Side-chain changes in a nanobody designed against acyl carrier protein

The target was acyl carrier protein from Campylobacterales: MTREELIEQIEDILMIDIGTLDLDKPLSEYEDWDSMAHLSVFSLFDSSLQIKITTKSIREFKTARDILAKANL

The starting nanobody, numbered sequentially along its chain, was: EVQLVESGGRLVRTGGSLRLSCAASGYTFNIGTDGWFRQAPGKEREVVAAIKYDSGETWYADSVKGRFTISRDNAKNTVYLQMNSLKPEDTAVYYCARLQPPPDSDDEDDYYLYWGQGTQVTVSS

All structures were predicted, and every binding outcome was computed from their interfaces rather than measured.

The first design introduced D109N into CDR3 of the starting nanobody, which had no reliable placement on the target and thus no assignable contacts. Predicted affinity was about level with this parent. Removing the negative charge left the placement unresolved, and the change was dropped.

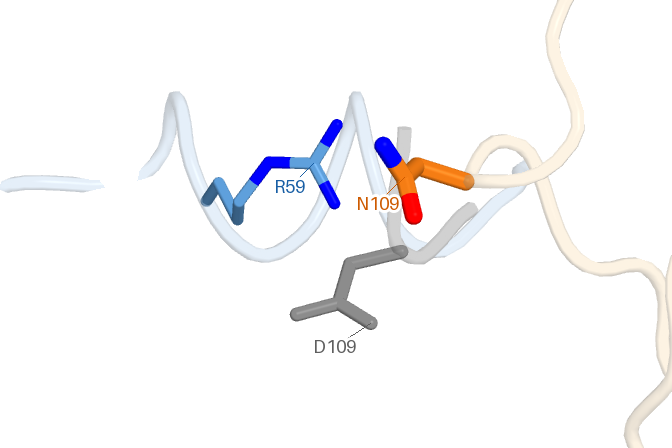
D109N is shown with target Arg59, the old side chain in gray, the new in orange and the target residue in blue. Throughout, dashed lines are the polar contacts of just the one model drawn; a bond that most other predictions lack is treated as absent in the text.

D109G+Y112Q removed the same side chain and replaced a nearby CDR3 tyrosine, whose contacts were also unknown. The design was predicted to bind about as tightly as the parent. It still lacked a dependable binding mode, and neither change was kept.

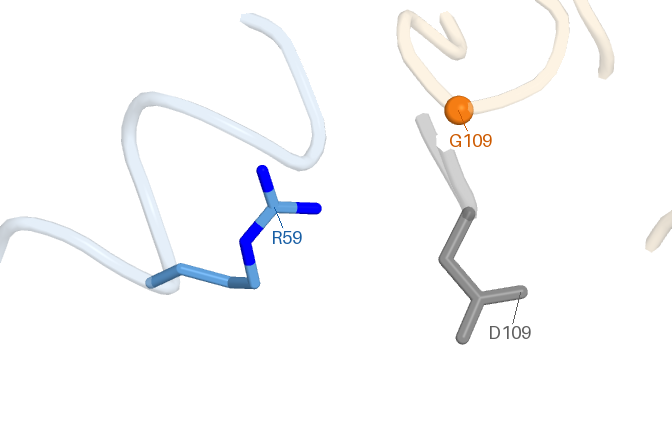
D109G is shown with target Arg59.

T33W+L113W put tryptophans into CDR1 and CDR3, again at positions without known partners. The modelled binder held the target less firmly. The added bulk may have been hard to accommodate, but no trustworthy complex was available to show this.

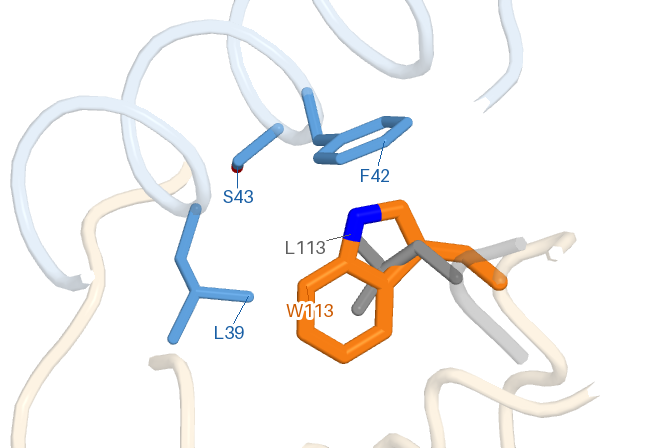
L113W is shown with target Leu39, Phe42 and Ser43.

Y112Q alone exchanged the CDR3 aromatic ring, still without defined contacts, for a smaller, flexible amide. It gave a large gain in predicted affinity and became the parent. The nanobody now had a defined placement, with its Gln112 grazing target Phe42, Lys52 and Ile53. Such light contact suggested that losing the ring mattered more than any new bond. D109G had apparently cancelled this benefit in the earlier pairing.

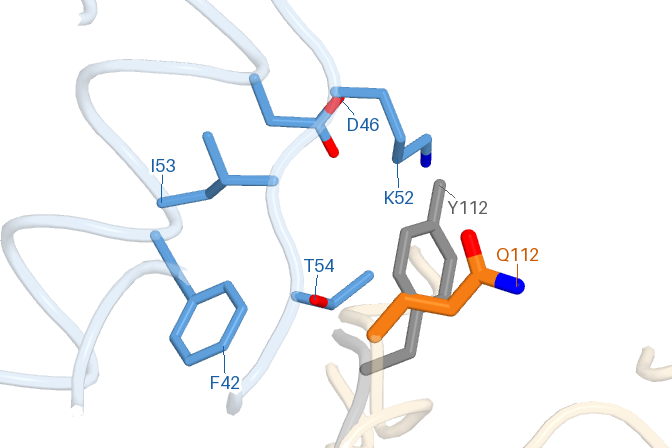
Y112Q is shown with target Phe42, Asp46, Lys52, Ile53 and Thr54.

G32E+T33L altered CDR1, where Gly32 had no consistent partner and Thr33 only brushed target Leu39. The design was predicted to bind more tightly, and both changes were carried forward. Binder Glu32 remained unengaged, while Leu33 packed against target Leu39. A better hydrophobic match to this helical residue was the likely reason, although the changes were not tested separately.

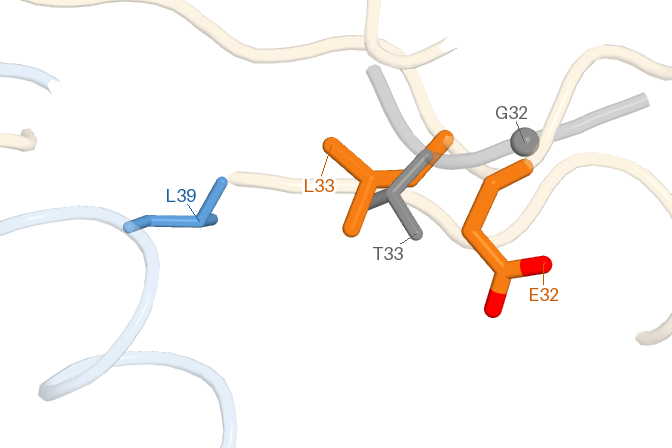
G32E+T33L is shown with target Leu39.

D109Q+L113V returned to CDR3. Binder Asp109 had formed a salt bridge with target Arg59, packed against Lys56 and made backbone hydrogen bonds with Thr54, Thr55 and Lys56; binder Leu113 had rested on target Phe42. The modelled binder held the target far less firmly and could no longer be placed reliably. The lost charge, the shorter reach of valine, or both could have been responsible.

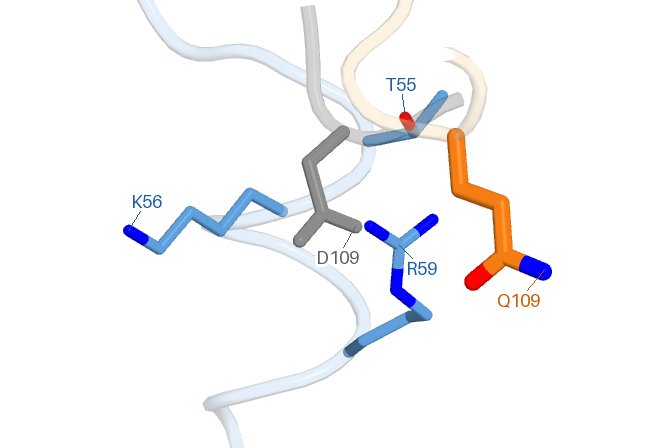
D109Q is shown with target Thr55, Lys56 and Arg59.

E108K+Y111L replaced CDR3 residues that both made backbone hydrogen bonds to target Thr55, against which the tyrosine also packed. Predicted affinity fell. Binder Leu111 preserved the tyrosine's interactions, whereas Lys108 disengaged. A positive charge may have been unwelcome near a target segment bearing Lys56 and Arg59, but its effect was not isolated.

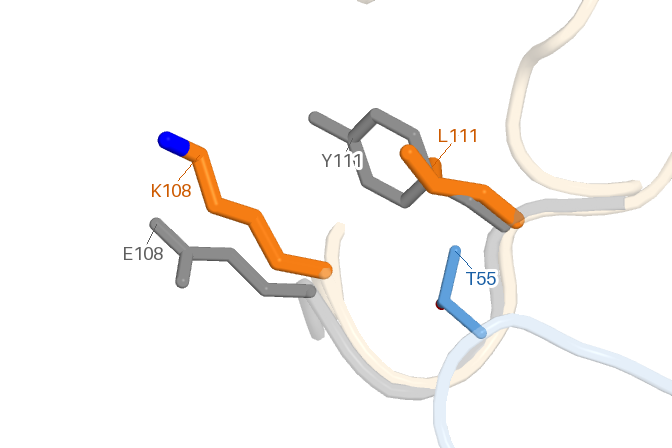
E108K+Y111L is shown with target Thr55.

L33D+Y111E placed acids where the binder had packed against target Leu39 and Thr55, respectively. Binding was predicted to be looser. Binder Asp33 lost contact, and Glu111 hydrogen-bonded to target Thr55 without packing on it. Binder Glu108 and Asp109 also lost their bonds to that threonine. Carboxylates were probably poor substitutes for nonpolar surface at one or both sites.

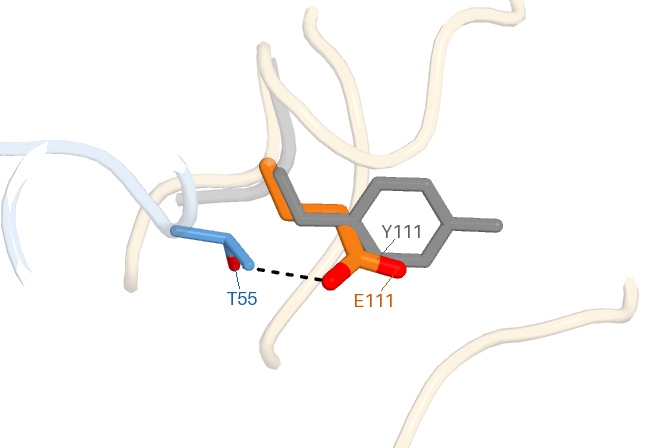
Y111E is shown with target Thr55.

D109Y+Y111T replaced the acid paired with target Arg59 and the ring lying on target Thr55. The loss in predicted affinity was large. Binder Tyr109 packed against and hydrogen-bonded to the arginine but formed no salt bridge, while Thr111 kept only main-chain pairing with target Thr55. Framework contacts with target Gln9 and Ser47 also disappeared, suggesting a wider shift of the nanobody.

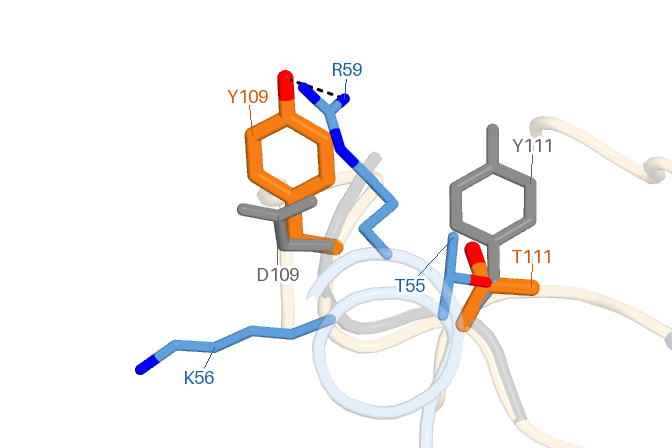
D109Y+Y111T is shown with target Thr55, Lys56 and Arg59.

E108D+D109G shortened the glutamate whose backbone bonded to target Thr55 and removed the side chain paired with target Arg59. The design was expected to bind far more loosely. Binder Asp108 made no lasting contact, and Gly109 kept backbone bonds to target Thr55 and Lys56 but lost the packing and salt bridge. Glycine may also have made the loop more flexible.

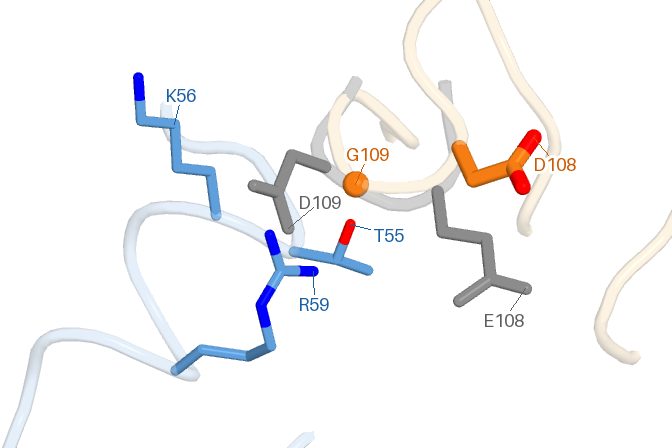
E108D+D109G is shown with target Thr55, Lys56 and Arg59.

L99G+D109F removed a CDR3 leucine that lay against target Phe42 and made the partner of target Arg59 aromatic. The modelled binder held the target less firmly. Binder Gly99 lost contact, and Phe109 made only a backbone bond to the arginine. Binder Asp110 newly engaged target Thr54 and Thr55, apparently without offsetting the lost packing and charge pairing.

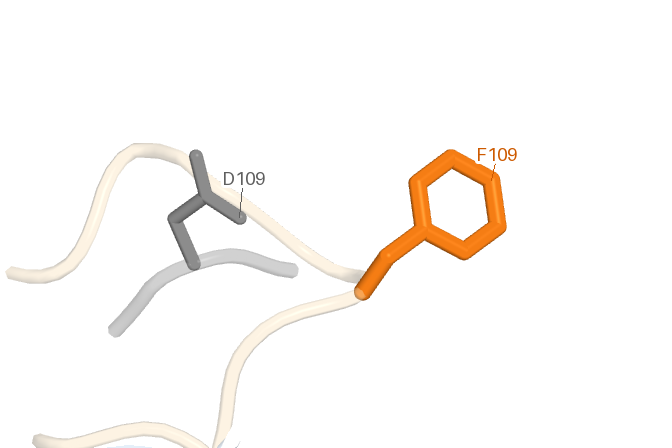
D109F is shown with the old binder superimposed on the new pose and no target residue near enough to draw.

D109G+Y111K again changed the binder side chains facing target Arg59 and Thr55. Predicted affinity was about unchanged, and the parent was retained. The salt bridge and tyrosine packing were gone, but the Gly109 backbone bonded to both target residues, and binder Asp110 gained hydrogen bonds to target Thr54 and Lys56. This rearranged network may have compensated, making binder Asp109 replaceable in this setting.

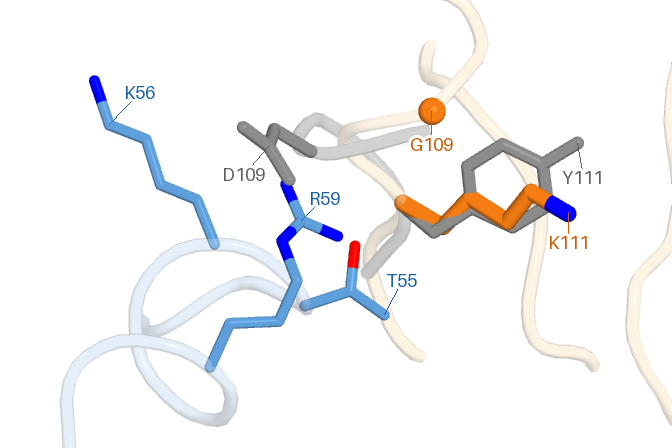
D109G+Y111K is shown with target Thr55, Lys56 and Arg59.

D109S alone substituted a small neutral residue for the aspartate that contacted target Thr54, Thr55, Lys56 and Arg59. Binding was computed to be looser. Serine kept backbone bonds to target Thr55 and Lys56 but lost the Thr54 bond, the Lys56 packing and the salt bridge. This single change indicated that the aspartate side chain itself contributed, probably in part through its charge.

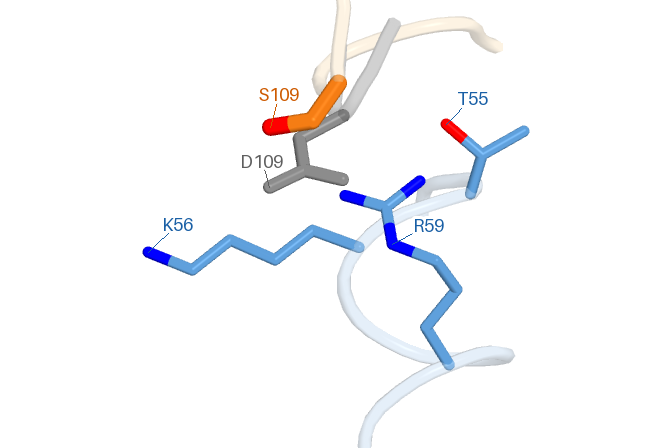
D109S is shown with target Thr55, Lys56 and Arg59.

F29Y+E108D added a hydroxyl to a CDR1 phenylalanine with no regular target contact and shortened the glutamate bonded through its backbone to target Thr55. The modelled binder held the target more firmly and became the parent. Neither new residue engaged the target steadily, and binder Asp109 lost its bond to target Thr54, so the contacts did not explain the gain. The result did point toward glycine as the liability in E108D+D109G.

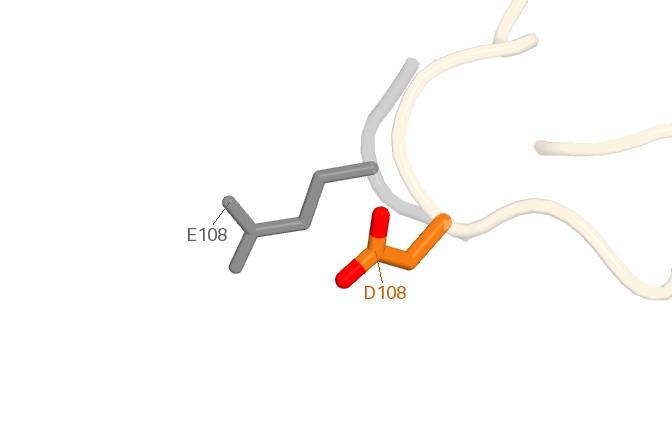
E108D is shown with no target residue near enough to draw.

D110G+Y111M replaced a CDR3 aspartate that skimmed target Thr54 and Thr55 and the tyrosine that bonded to and packed against the latter. Predicted affinity declined. Binder Met111 reproduced the tyrosine's contacts and Gly110 remained peripheral, but binder Asp109 lost its hold on target Thr55 and Lys56 while regaining Thr54. The changes may therefore have acted through loop shape.

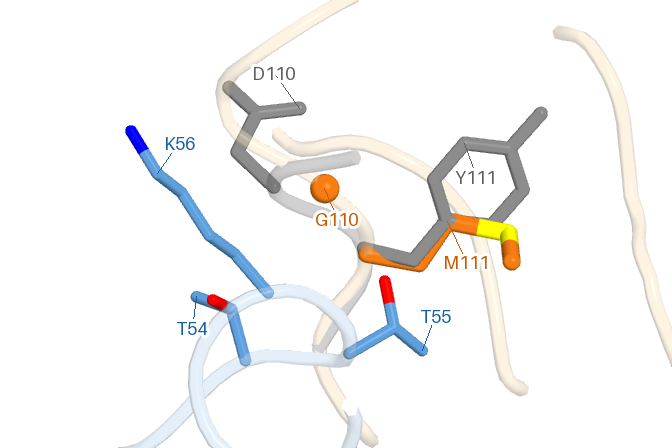
D110G+Y111M is shown with target Thr54, Thr55 and Lys56.

D110P+L113N changed the same lightly engaged aspartate together with binder Leu113, which in this parent packed against target Phe42 and made a backbone bond to target Lys52. The design was predicted to bind much more loosely, and its placement became uncertain. Proline could have distorted the loop, and polar asparagine was probably ill suited to the phenyl ring.

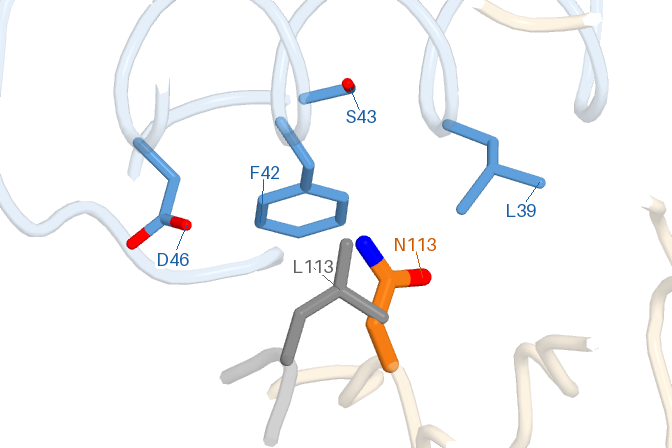
L113N is shown with target Leu39, Phe42, Ser43 and Asp46.

L99T+D110H replaced the leucine now packed against target Phe42 and Thr55, along with the aspartate skimming target Thr54 and Thr55. The modelled binder held the target far less firmly. Binder Thr99 reached only the phenylalanine, and His110 had no stable partner. Binder Arg45 and Leu113 lost backbone bonds to target Ser43 and Lys52, respectively, suggesting that one or both changes had unsettled the wider interface.

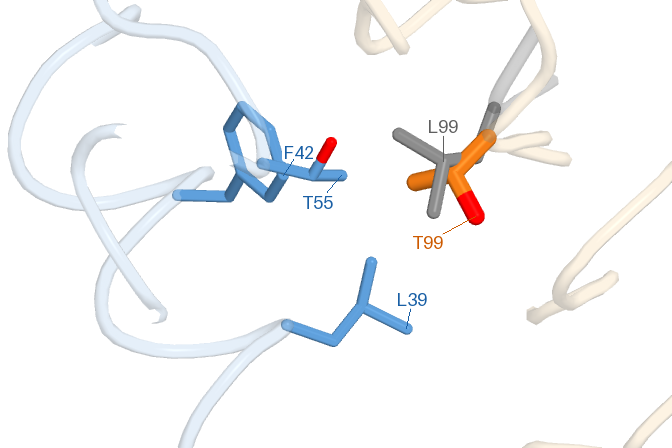
L99T is shown with target Leu39, Phe42 and Thr55.

L113Q alone put a polar side chain of similar size in place of the leucine contacting target Phe42 and Lys52. Predicted affinity dropped sharply, and no reliable complex emerged. Together with the losses in designs carrying tryptophan, valine or asparagine here, this suggested a need for both the hydrophobicity and the shape of leucine.

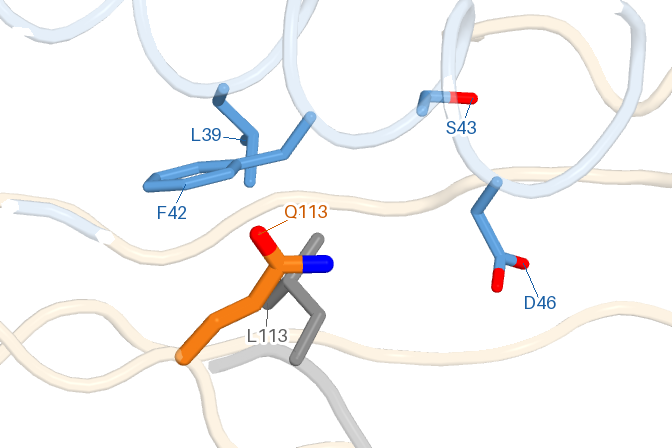
L113Q is shown with target Leu39, Phe42, Ser43 and Asp46.

I31V+Q112E trimmed a CDR1 isoleucine without persistent contacts and made acidic the glutamine that now lay against target Lys52. Binding was predicted to be far looser. Binder Val31 stayed unengaged, and Glu112 added a salt bridge to the lysine, but backbone bonds to target Ser43 and Lys52 and packing against Lys56 were lost. The new ion pair may have come at the expense of other contacts, although a role for I31V could not be excluded.

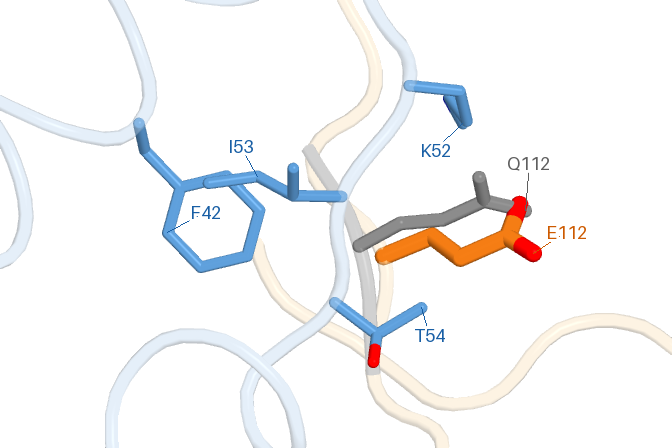
Q112E is shown with target Phe42, Lys52, Ile53 and Thr54.

The best design overall carried F29Y+G32E+T33L+E108D+Y112Q. It was predicted to bind far better than the starting nanobody, with moderate confidence in its interface.

Its sequence was: EVQLVESGGRLVRTGGSLRLSCAASGYTYNIELDGWFRQAPGKEREVVAAIKYDSGETWYADSVKGRFTISRDNAKNTVYLQMNSLKPEDTAVYYCARLQPPPDSDDDDDYQLYWGQGTQVTVSS

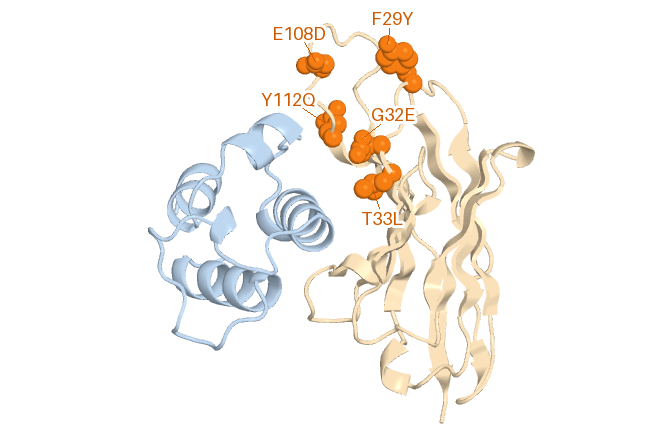
The final complex is shown with the target in pale blue, the binder in pale orange and side chains differing from the start as orange spheres.

The predictions favored hydrophobic cover for the target's helical face, with binder Leu33 on target Leu39 and binder Leu99 and Leu113 on target Phe42. Binder Phe37, Glu44, Arg45, Val47, Trp59 and Trp115 extended the interface from target Ser35 to Ser48, but were never varied. In CDR3, the models preferred glutamine to tyrosine at 112, beside target Lys52. They also favored backbone pairing with target Thr55 and Lys56, supported by tyrosine at binder position 111 and an aspartate at 109 facing target Arg59.

The predictions argued against shrinking the interface leucines or making them polar, most clearly at 113, and against replacing binder Asp109 without compensating contacts. Designs that altered binder Asp110 or placed an acid at 112 also fared worse, though always alongside another change. A lightly engaged loop residue was thus not necessarily free to vary, and an added salt bridge did not ensure tighter predicted binding.